The target is an Asp23/Gls24 family envelope stress response protein from Microbacterium sp. Its binding site consists mainly of a helix, a neighbouring strand and the loop that joins them.

Target sequence: MSDLEPLARRVDDALRAVDGVVDVYAARPLAARVLRTTLDADAPLSAVTENTDGLTVEVSIGVTDASPSVDTARRAAIAVGEALGGTPASLTVRVSRVVRDAGAVGAGGVA

The binder is a nanobody, and its starting sequence is: EVQLLESGGGLVQAGDSLRLSCAASGRTISTYDVGWFRQAPGKEREFVAAIASDNGKTYYADSVKGRFTISRDNAKNTVYLQMNSLKPEDTAIYYCAAMLYTASGNTITFQIHLYWGQGTQVTVSS

The predicted pose of the binder on its target:
């Protein structure tokens, strides 16, 4: 329980590399996040906890509207699963923001 | 509850092809996202390929893109991994795994690595 912070950082890094994920947000309540941010600027945004059946992982992401949010979440789940090294997990993906992909749509019209 | 059984592994030479099968029983494979993973001795299990339940979209690790193809045959309740141009670094135990998701509002919950097969050994000699 005490040493899951490096794993949560791996999860954050994996999420940032997923096509269609534009941001990663803090997954846990604001009070706990504020305390951690004040004391440790490098604290992970995603939450990883250990239980008897495996890991519980909570993530909050912003995604583009260029793909269905479920497809982007599936790509995120694949990336998180790899970061977890095959450990069974319940992964909750909250799509907290959907951002219009104006650059992709507008740029396509210019060419 | 789904039960998965891998087959098709073996010893082959570099450049050869193999086709792995992941046969499902108990439930219809088409209701799950199905993925192939591999684990070489002394390494962590890594993602290889997956096929989505809802639209059949496929996903590949960069190391296998262009060489491996995942497919699903719903009539046979089986997912395949066609592996072409095999390299010694492809040597591993290959596992298939199922993932289930549910969606409610803006939240999507995945049960990652929910069911695993027993694995099938692929050995690629130079």
């Amino acid at each position: 329980m005490s040493d899951l912070e490096p794993l949560a950082r791996r999860v954050d890094d994996a999420l940032r590399a997923v096509d269609g994920v534009v941001d990663v947000y803090a997954a846990r309540p604001l009070a706990a996040r504020v305390l951690r941010t004040t004391l440790d600027a490098d604290a992970p945004l995603s939450a990883v906890t250990e239980n008897t059946d495996g890991l519980t992982v909570e993530v909050s992401i912003g995604v583009t509207d260029a793909s269905p949010s479920v497809d982007t979440a599936r790509r995120a789940a694949i990336a998180v699963g790899e970061a977890l090294g095959g450990t069974p997990a319940s992964l909750t993906v909250r799509v907290s923001r959907v951002v219009r992909d104006a650059g992709a749509v507008g740029a396509g019209g210019v060419a | 509850e789904v039960q998965l059984l891998e087959s098709g592994g073996g010893l082959v030479q570099a450049g050869d092809s193999l086709r792995l099968s992941c046969a499902a029983s108990g439930r219809t494979i088409s209701t799950y996202d199905v993925g192939w993973f591999r684990q070489a001795p002394g390494k962590e299990r890594e993602f290889v390929a997956a096929i989505a339940s809802d639209n059949g979209k496929t996903y590949y690790a960069d190391s296998v893109k262009g060489r491996f193809t995942i497919s699903r045959d719903n009539a046979k309740n089986t997912v395949y991994l066609q592996m072409n141009s095999l390299k010694p670094e492809d040597t591993a135990i290959y596992y298939c795994a199922a993932m289930l998701y549910t969606a409610s509002g803006n939240t999507i919950t995945f049960q990652i690595h929910l069911y695993w097969g027993q694995g099938t050994q692929v050995t690629v000699s130079s």

Residues are numbered sequentially along each chain, not by an antibody scheme. All structures and binding outcomes here are computed predictions, not measurements. Each step edits the parent sequence, meaning the best design so far, and is compared with it.

At the start, the binder's CDR3 loop pairs with the target strand through backbone hydrogen bonds, while binder Asp33 and Asp54 form salt bridges with Arg74 on the target helix.

## Step 1: His113Asn

The verdict on His113Asn, in CDR3, is improved predicted binding. Histidine hydrogen-bonds to the backbone of target Gly86 and Thr87. Asparagine bonds to Gly81 and Thr87 and rests against all three, so its compact amide may fit the end of the helix better. The edit is carried forward.

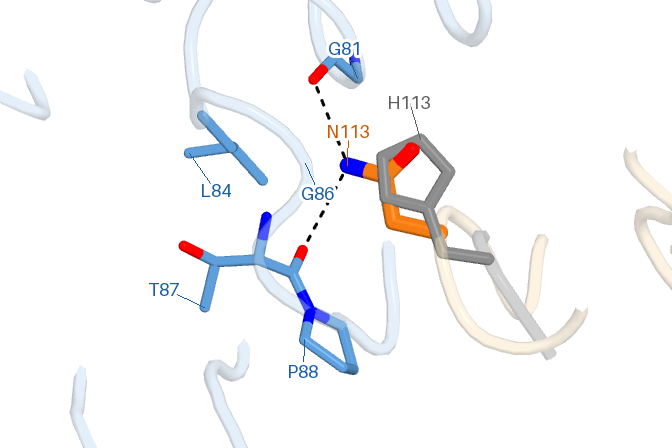
His113Asn, with the old side chain in gray, the new one in orange and target residues including Gly81, Gly86 and Thr87 in blue. Each close-up shows one of several predicted models, with close polar atoms joined by dashes; only those that persist from model to model count as bonds in the text.

## Step 2: Ile112Asp

Following Ile112Asp in CDR3, predicted affinity falls sharply. Isoleucine lies against target Val80, Ala89 and Leu91, whereas aspartate retains only Ala89, including the backbone bond. A short, charged side chain probably suits this nonpolar patch poorly, and the parent sequence stays.

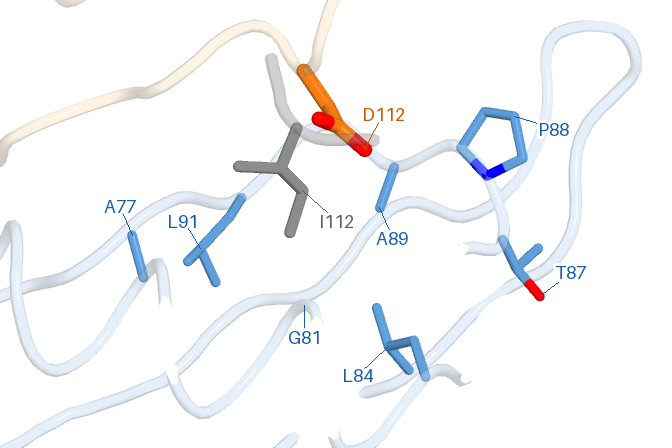
Ile112Asp beside target Ala77, Ala89 and Leu91.

## Step 3: Asn113Phe

Next is Asn113Phe, and modelled affinity worsens. The ring still touches target Gly81, Gly86 and Thr87 but cannot make asparagine's hydrogen bonds to the backbone. That loss seems to outweigh new contacts between binder Trp116 and target Gly86, so asparagine stays.

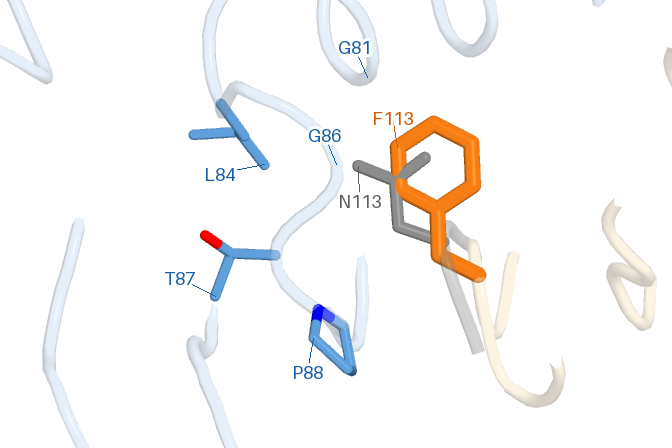
Asn113Phe beside target Gly81, Gly86 and Thr87.

## Step 4: Asp54Ser + Phe110Tyr

What Asp54Ser + Phe110Tyr does to predicted binding is weaken it greatly. In the parent sequence, CDR2's Asp54 pairs with target Arg74, and CDR3's Phe110 sits between helix and strand, touching target Ala73, Ala77, Leu91 and Val93. The variant cannot be placed reliably and is dropped. An added hydroxyl may be unwelcome in that groove, but this step does not separate the edits.

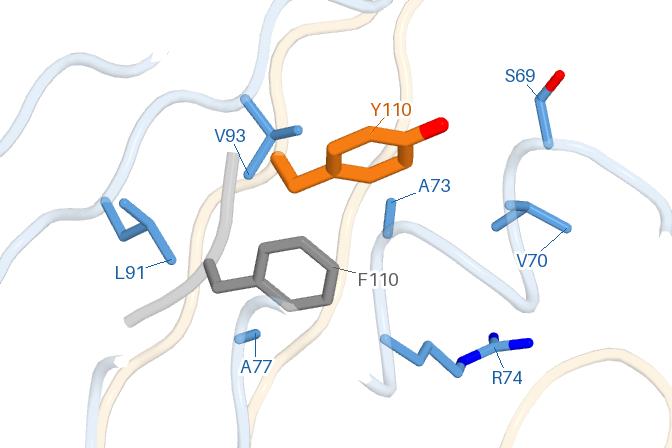
Phe110Tyr laid onto the earlier design's pose, near target Ala73, Ala77, Leu91 and Val93.

## Step 5: Asn55Glu

The computed verdict on Asn55Glu, in CDR2, is reduced binding. Asparagine only grazes target Arg74, and glutamate finds no lasting partner. Binder Asn113 also loses its packing against target Gly81, but the contacts offer no clear explanation. The edit is discarded.

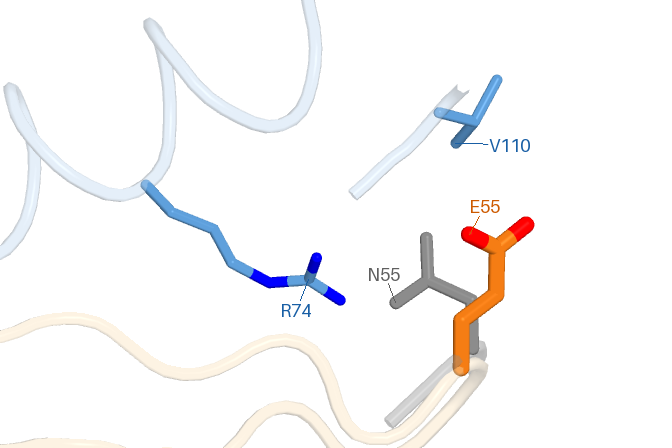
Asn55Glu with target Arg74 and Val110.

## Step 6: Ile108Thr + Leu114Tyr

Expected affinity increases following Ile108Thr + Leu114Tyr, both in CDR3. Where leucine merely brushes target Pro88, tyrosine settles against Ala77, Gly81, Ala89 and Leu91. It hydrogen-bonds to the helix backbone at target Ala77 and Gly81, and its own backbone pairs with Ala89.

The pose also shifts, moving CDR3 two residues along the target strand. Binder position 108 now pairs with target Val95 instead of Val93, Phe110 with target Val93, and Ile112 with target Leu91. The tyrosine looks like a useful anchor, though the gain belongs to the pair, and both edits enter the parent sequence.

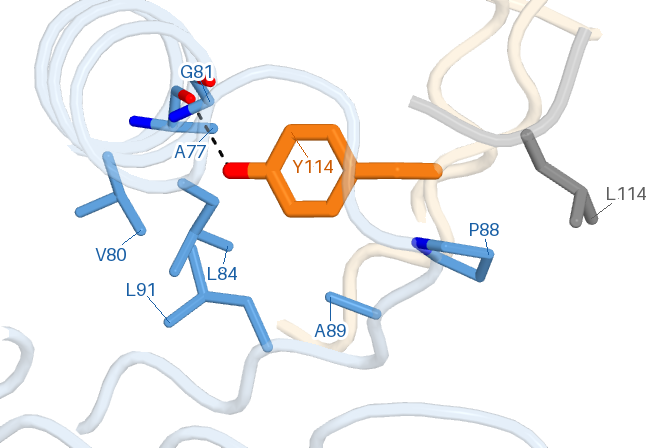
Leu114Tyr among target Ala77, Gly81, Ala89 and Leu91.

## Step 7: Asp54Ser

Next comes Asp54Ser alone, and predicted affinity is roughly maintained. A hydrogen bond to target Arg74 replaces the salt bridge, suggesting that a neutral polar partner suffices here. This casts suspicion on Phe110Tyr in step 4, although the pose has since changed. The parent sequence keeps aspartate.

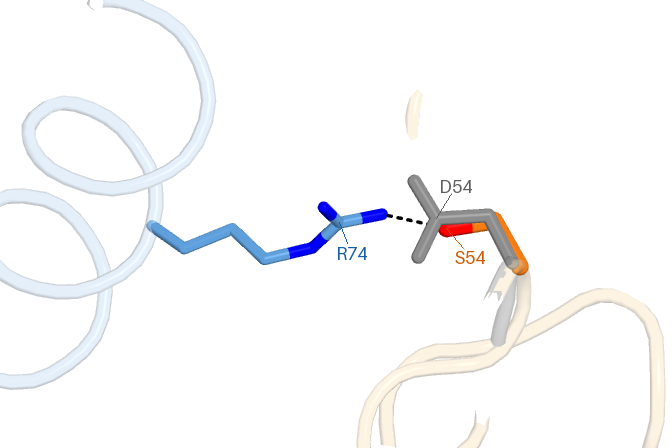
Asp54Ser beside target Arg74.

## Step 8: Phe110Leu + Tyr114Phe

Phe110Leu + Tyr114Phe weakens modelled binding severely. Both positions keep their backbone bonds, but leucine gives up the ring's contacts with target Ser69, Val70, Ala73 and Val95. Phenylalanine at 114 packs as tyrosine does, yet lacks the hydroxyl that bonds to target Ala77 and Gly81. Either loss could matter, and neither edit is kept.

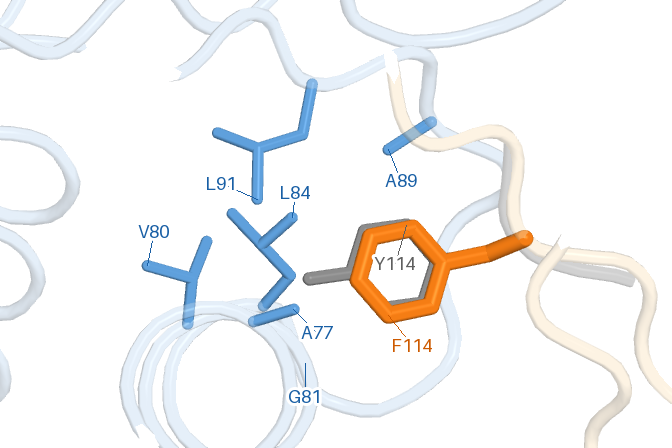
Tyr114Phe among target Ala77, Gly81, Ala89 and Leu91.

## Step 9: Tyr101Ile + Gln111Tyr

The verdict on Tyr101Ile + Gln111Tyr, both in CDR3, is better predicted binding. Isoleucine stays against target Arg74, though it loses tyrosine's hydrogen bond there and its contact with Ala77. Binder position 111 trades a hydrogen bond to target Thr92 for packing against it, and binder Met99 now reaches target Ile78. Better nonpolar fit may repay the lost bonds. Both edits are carried forward.

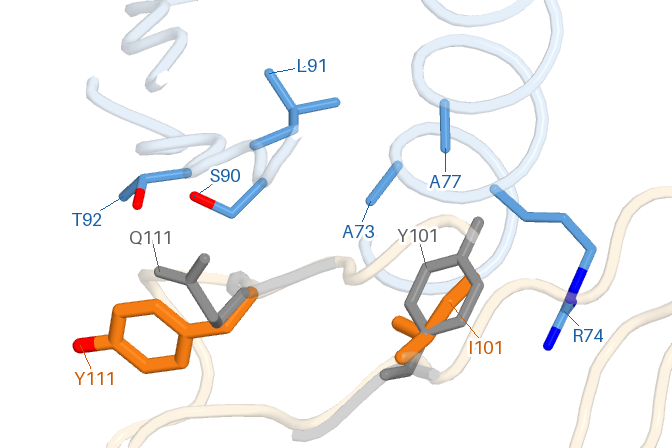
Tyr101Ile + Gln111Tyr near target Arg74, Ala77 and Thr92.

## Step 10: Thr109Tyr + Phe110Gln

Relative to the parent sequence, computed affinity drops steeply after Thr109Tyr + Phe110Gln. The pose shifts, and binder position 109, previously marginal, takes over Phe110's contacts with target Val70, Ala73 and Val93. Glutamine hardly engages, binder Thr108 loses its bond to target Val95, and binder Glu46 approaches the like-charged target Glu82. The strand pairing appears disrupted, and the pair is rejected.

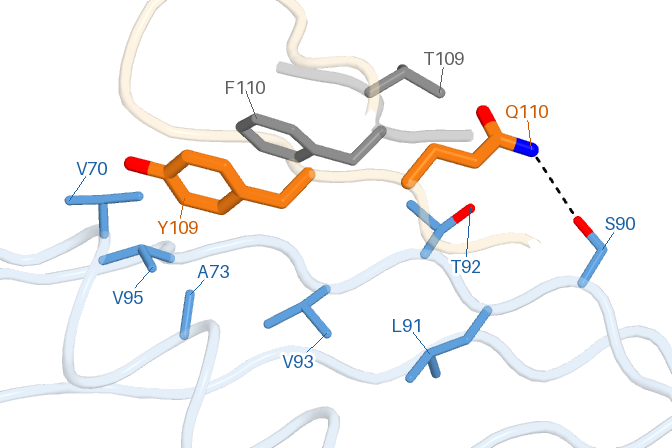
Thr109Tyr + Phe110Gln, with the old binder laid onto the new pose, near target Val70, Ala73 and Val93.

## Step 11: Ile101Trp + Phe110Val

With Ile101Trp + Phe110Val, predicted affinity worsens. Tryptophan extends its position's reach from target Arg74 to Ala73 and Ala77. Valine holds target Val93 but loses the ring's other partners, and binder Tyr114 loses its bond to target Gly81. The added contacts apparently fail to cover these losses, so the parent sequence stands.

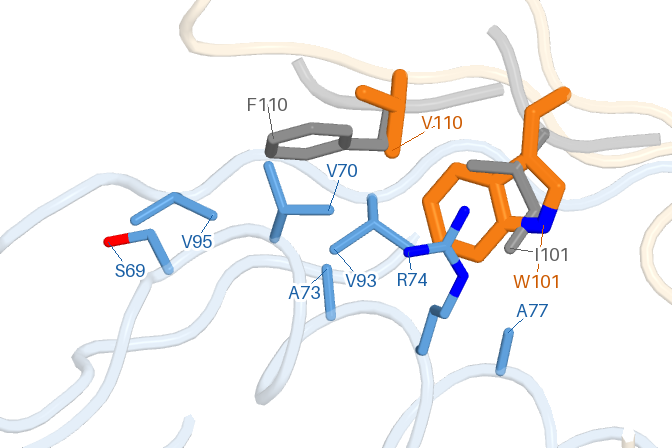
Ile101Trp + Phe110Val near target Val70, Ala73, Arg74 and Val93.

## Step 12: Asp54His + Asn113Ile

Asp54His + Asn113Ile leaves expected binding about as it is. Histidine hydrogen-bonds to target Arg74, giving up the salt bridge but also removing a negative charge near target Asp71. In the current pose binder Asn113 only skims the target strand, as does isoleucine, which may explain the tolerance there. Neither edit is adopted.

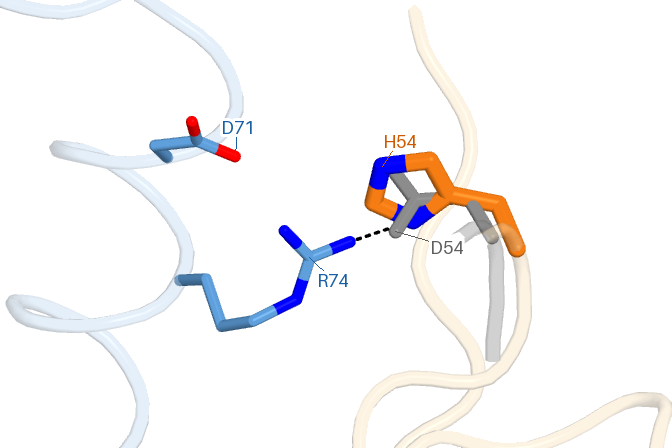
Asp54His beside target Asp71 and Arg74.

## Step 13: Ile101Val + Ile112Gly

The modelled verdict on Ile101Val + Ile112Gly is greatly reduced binding. Valine scarcely reaches target Arg74. Glycine keeps the backbone bond to target Leu91 but has no side chain to set against Ala77 and Leu91, and binder Phe110 loses some packing too. Trimming both residues probably leaves the interface underfilled, and both isoleucines stay.

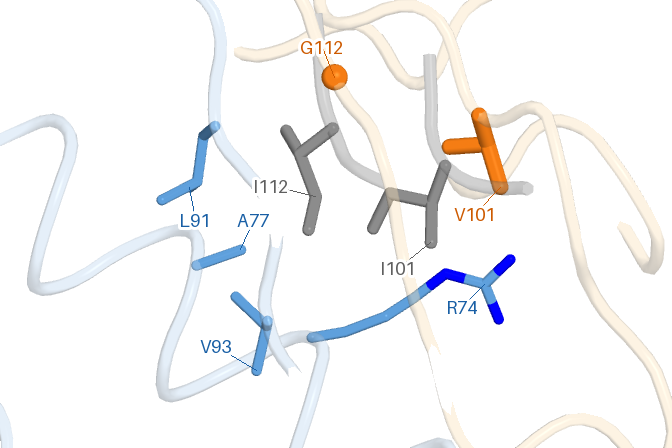
Ile101Val + Ile112Gly near target Arg74, Ala77 and Leu91.

## Step 14: Asp33Tyr + Thr109Leu

Predicted affinity decreases sharply following Asp33Tyr + Thr109Leu. In the parent sequence, CDR1's Asp33 forms a salt bridge with target Arg74, while binder Thr109 makes only glancing contact. Replacing that charge with a bulky ring is a plausible cause, but the variant has no dependable pose and the edits are not tested apart. Both are dropped.

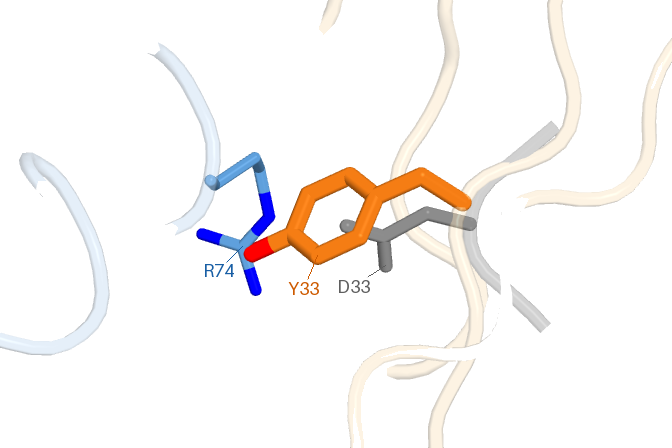
Asp33Tyr laid onto the earlier design's pose, beside target Arg74.

## Step 15: Asp54Pro + Tyr114Leu

Next is Asp54Pro + Tyr114Leu, and computed affinity is far worse. Proline offers target Arg74 no polar partner. Leucine retains the backbone bond to target Ala89 but loses tyrosine's packing and its hydrogen bonds to the helix. Both losses may contribute, and the parent sequence is unchanged.

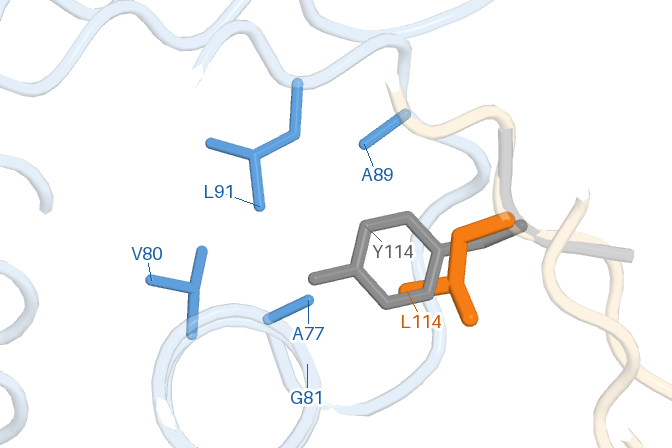
Tyr114Leu among target Ala77, Gly81, Ala89 and Leu91.

## Step 16: Ile112Val

Ile112Val leaves predicted binding essentially as it is. Valine preserves the packing against target Ala77 and Leu91 and the backbone bond to Leu91. A slightly smaller branched, nonpolar side chain seems sufficient, but with no clear gain, isoleucine stays.

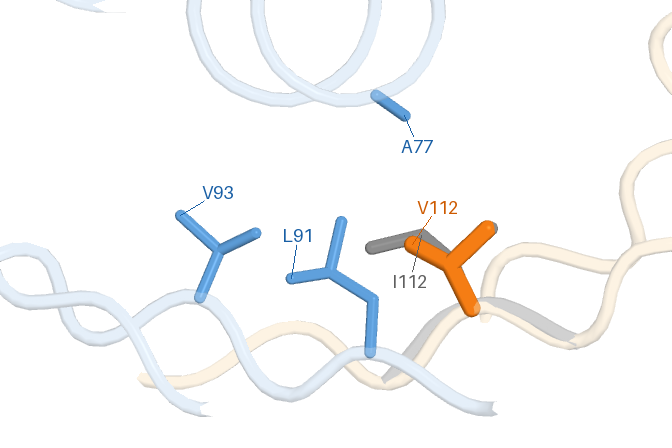
Ile112Val beside target Ala77, Leu91 and Val93.

## Step 17: Thr108Asn

The verdict on Thr108Asn is little change in expected binding. Both residues hold target Val95 through the backbone, which probably makes the choice between these side chains unimportant. Threonine is retained.

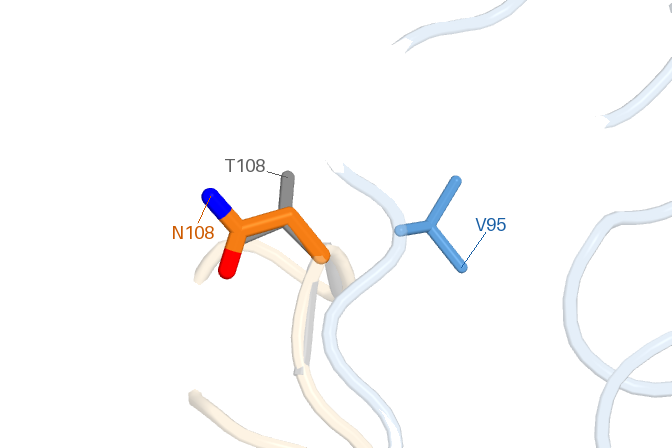
Thr108Asn beside target Val95.

## Step 18: Ile112Glu

Following Ile112Glu, modelled affinity falls far below that of the parent sequence. Isoleucine covers target Ala77 and Leu91, while the glutamate variant yields no trustworthy pose. As with aspartate earlier, placing a charge against a nonpolar surface is the likely cost. The edit is rejected.

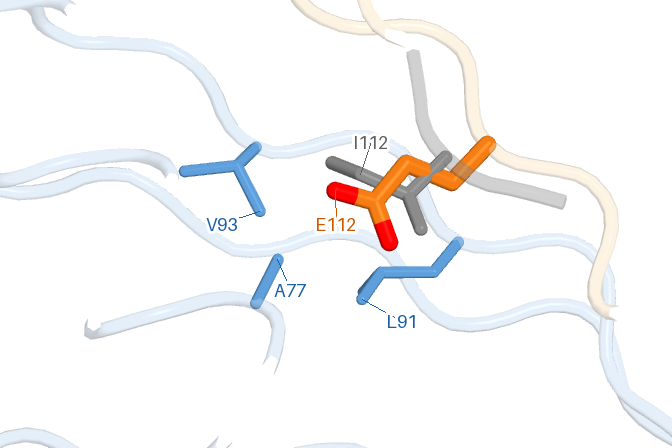
Ile112Glu with target Ala77, Leu91 and Val93.

## The resulting design

The best design carries Tyr101Ile + Ile108Thr + Gln111Tyr + His113Asn + Leu114Tyr. It is predicted to bind far better than the starting nanobody, with a confidently modelled interface.

Final sequence: EVQLLESGGGLVQAGDSLRLSCAASGRTISTYDVGWFRQAPGKEREFVAAIASDNGKTYYADSVKGRFTISRDNAKNTVYLQMNSLKPEDTAIYYCAAMLITASGNTTTFYINYYWGQGTQVTVSS

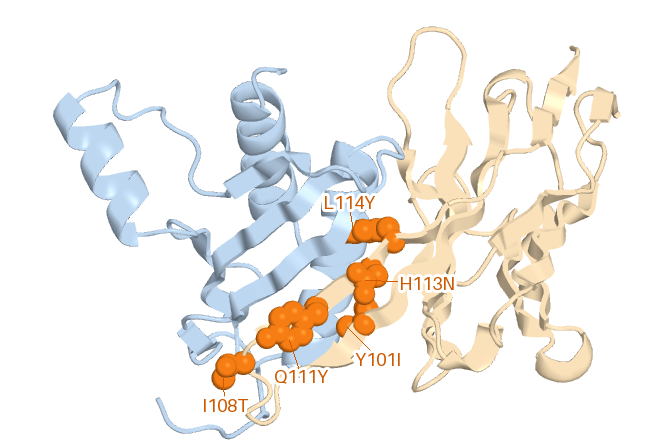
The whole final complex, with the target in pale blue, the binder in pale orange and side chains that differ from the start as orange spheres.

## What this target wants

The predictions favor a CDR3 that runs alongside the target strand, with binder positions 108, 110, 112 and 114 paired to the backbone of target Val95, Val93, Leu91 and Ala89. Backbone pairing alone appears insufficient, as side chains also need to fill the space between strand and helix. The favored set is phenylalanine at 110, isoleucine or valine at 112, and tyrosine at 114, whose hydroxyl reaches the helix backbone. The evidence for 110 and 114 comes from paired edits, as does that for isoleucine at 101 with tyrosine at 111.

Around target Arg74, the predictions favor keeping binder Asp33 and a polar partner at 54, where aspartate, serine and histidine appear comparable. Binder position 108 accepts threonine or asparagine, and 113 looks tolerant in the final pose. The clearest thing to avoid is a negative charge at 112. Designs also fare worse when they put glutamate at 55, replace the ring at 110, strip the side chain from 112 or give up the tyrosine at 114.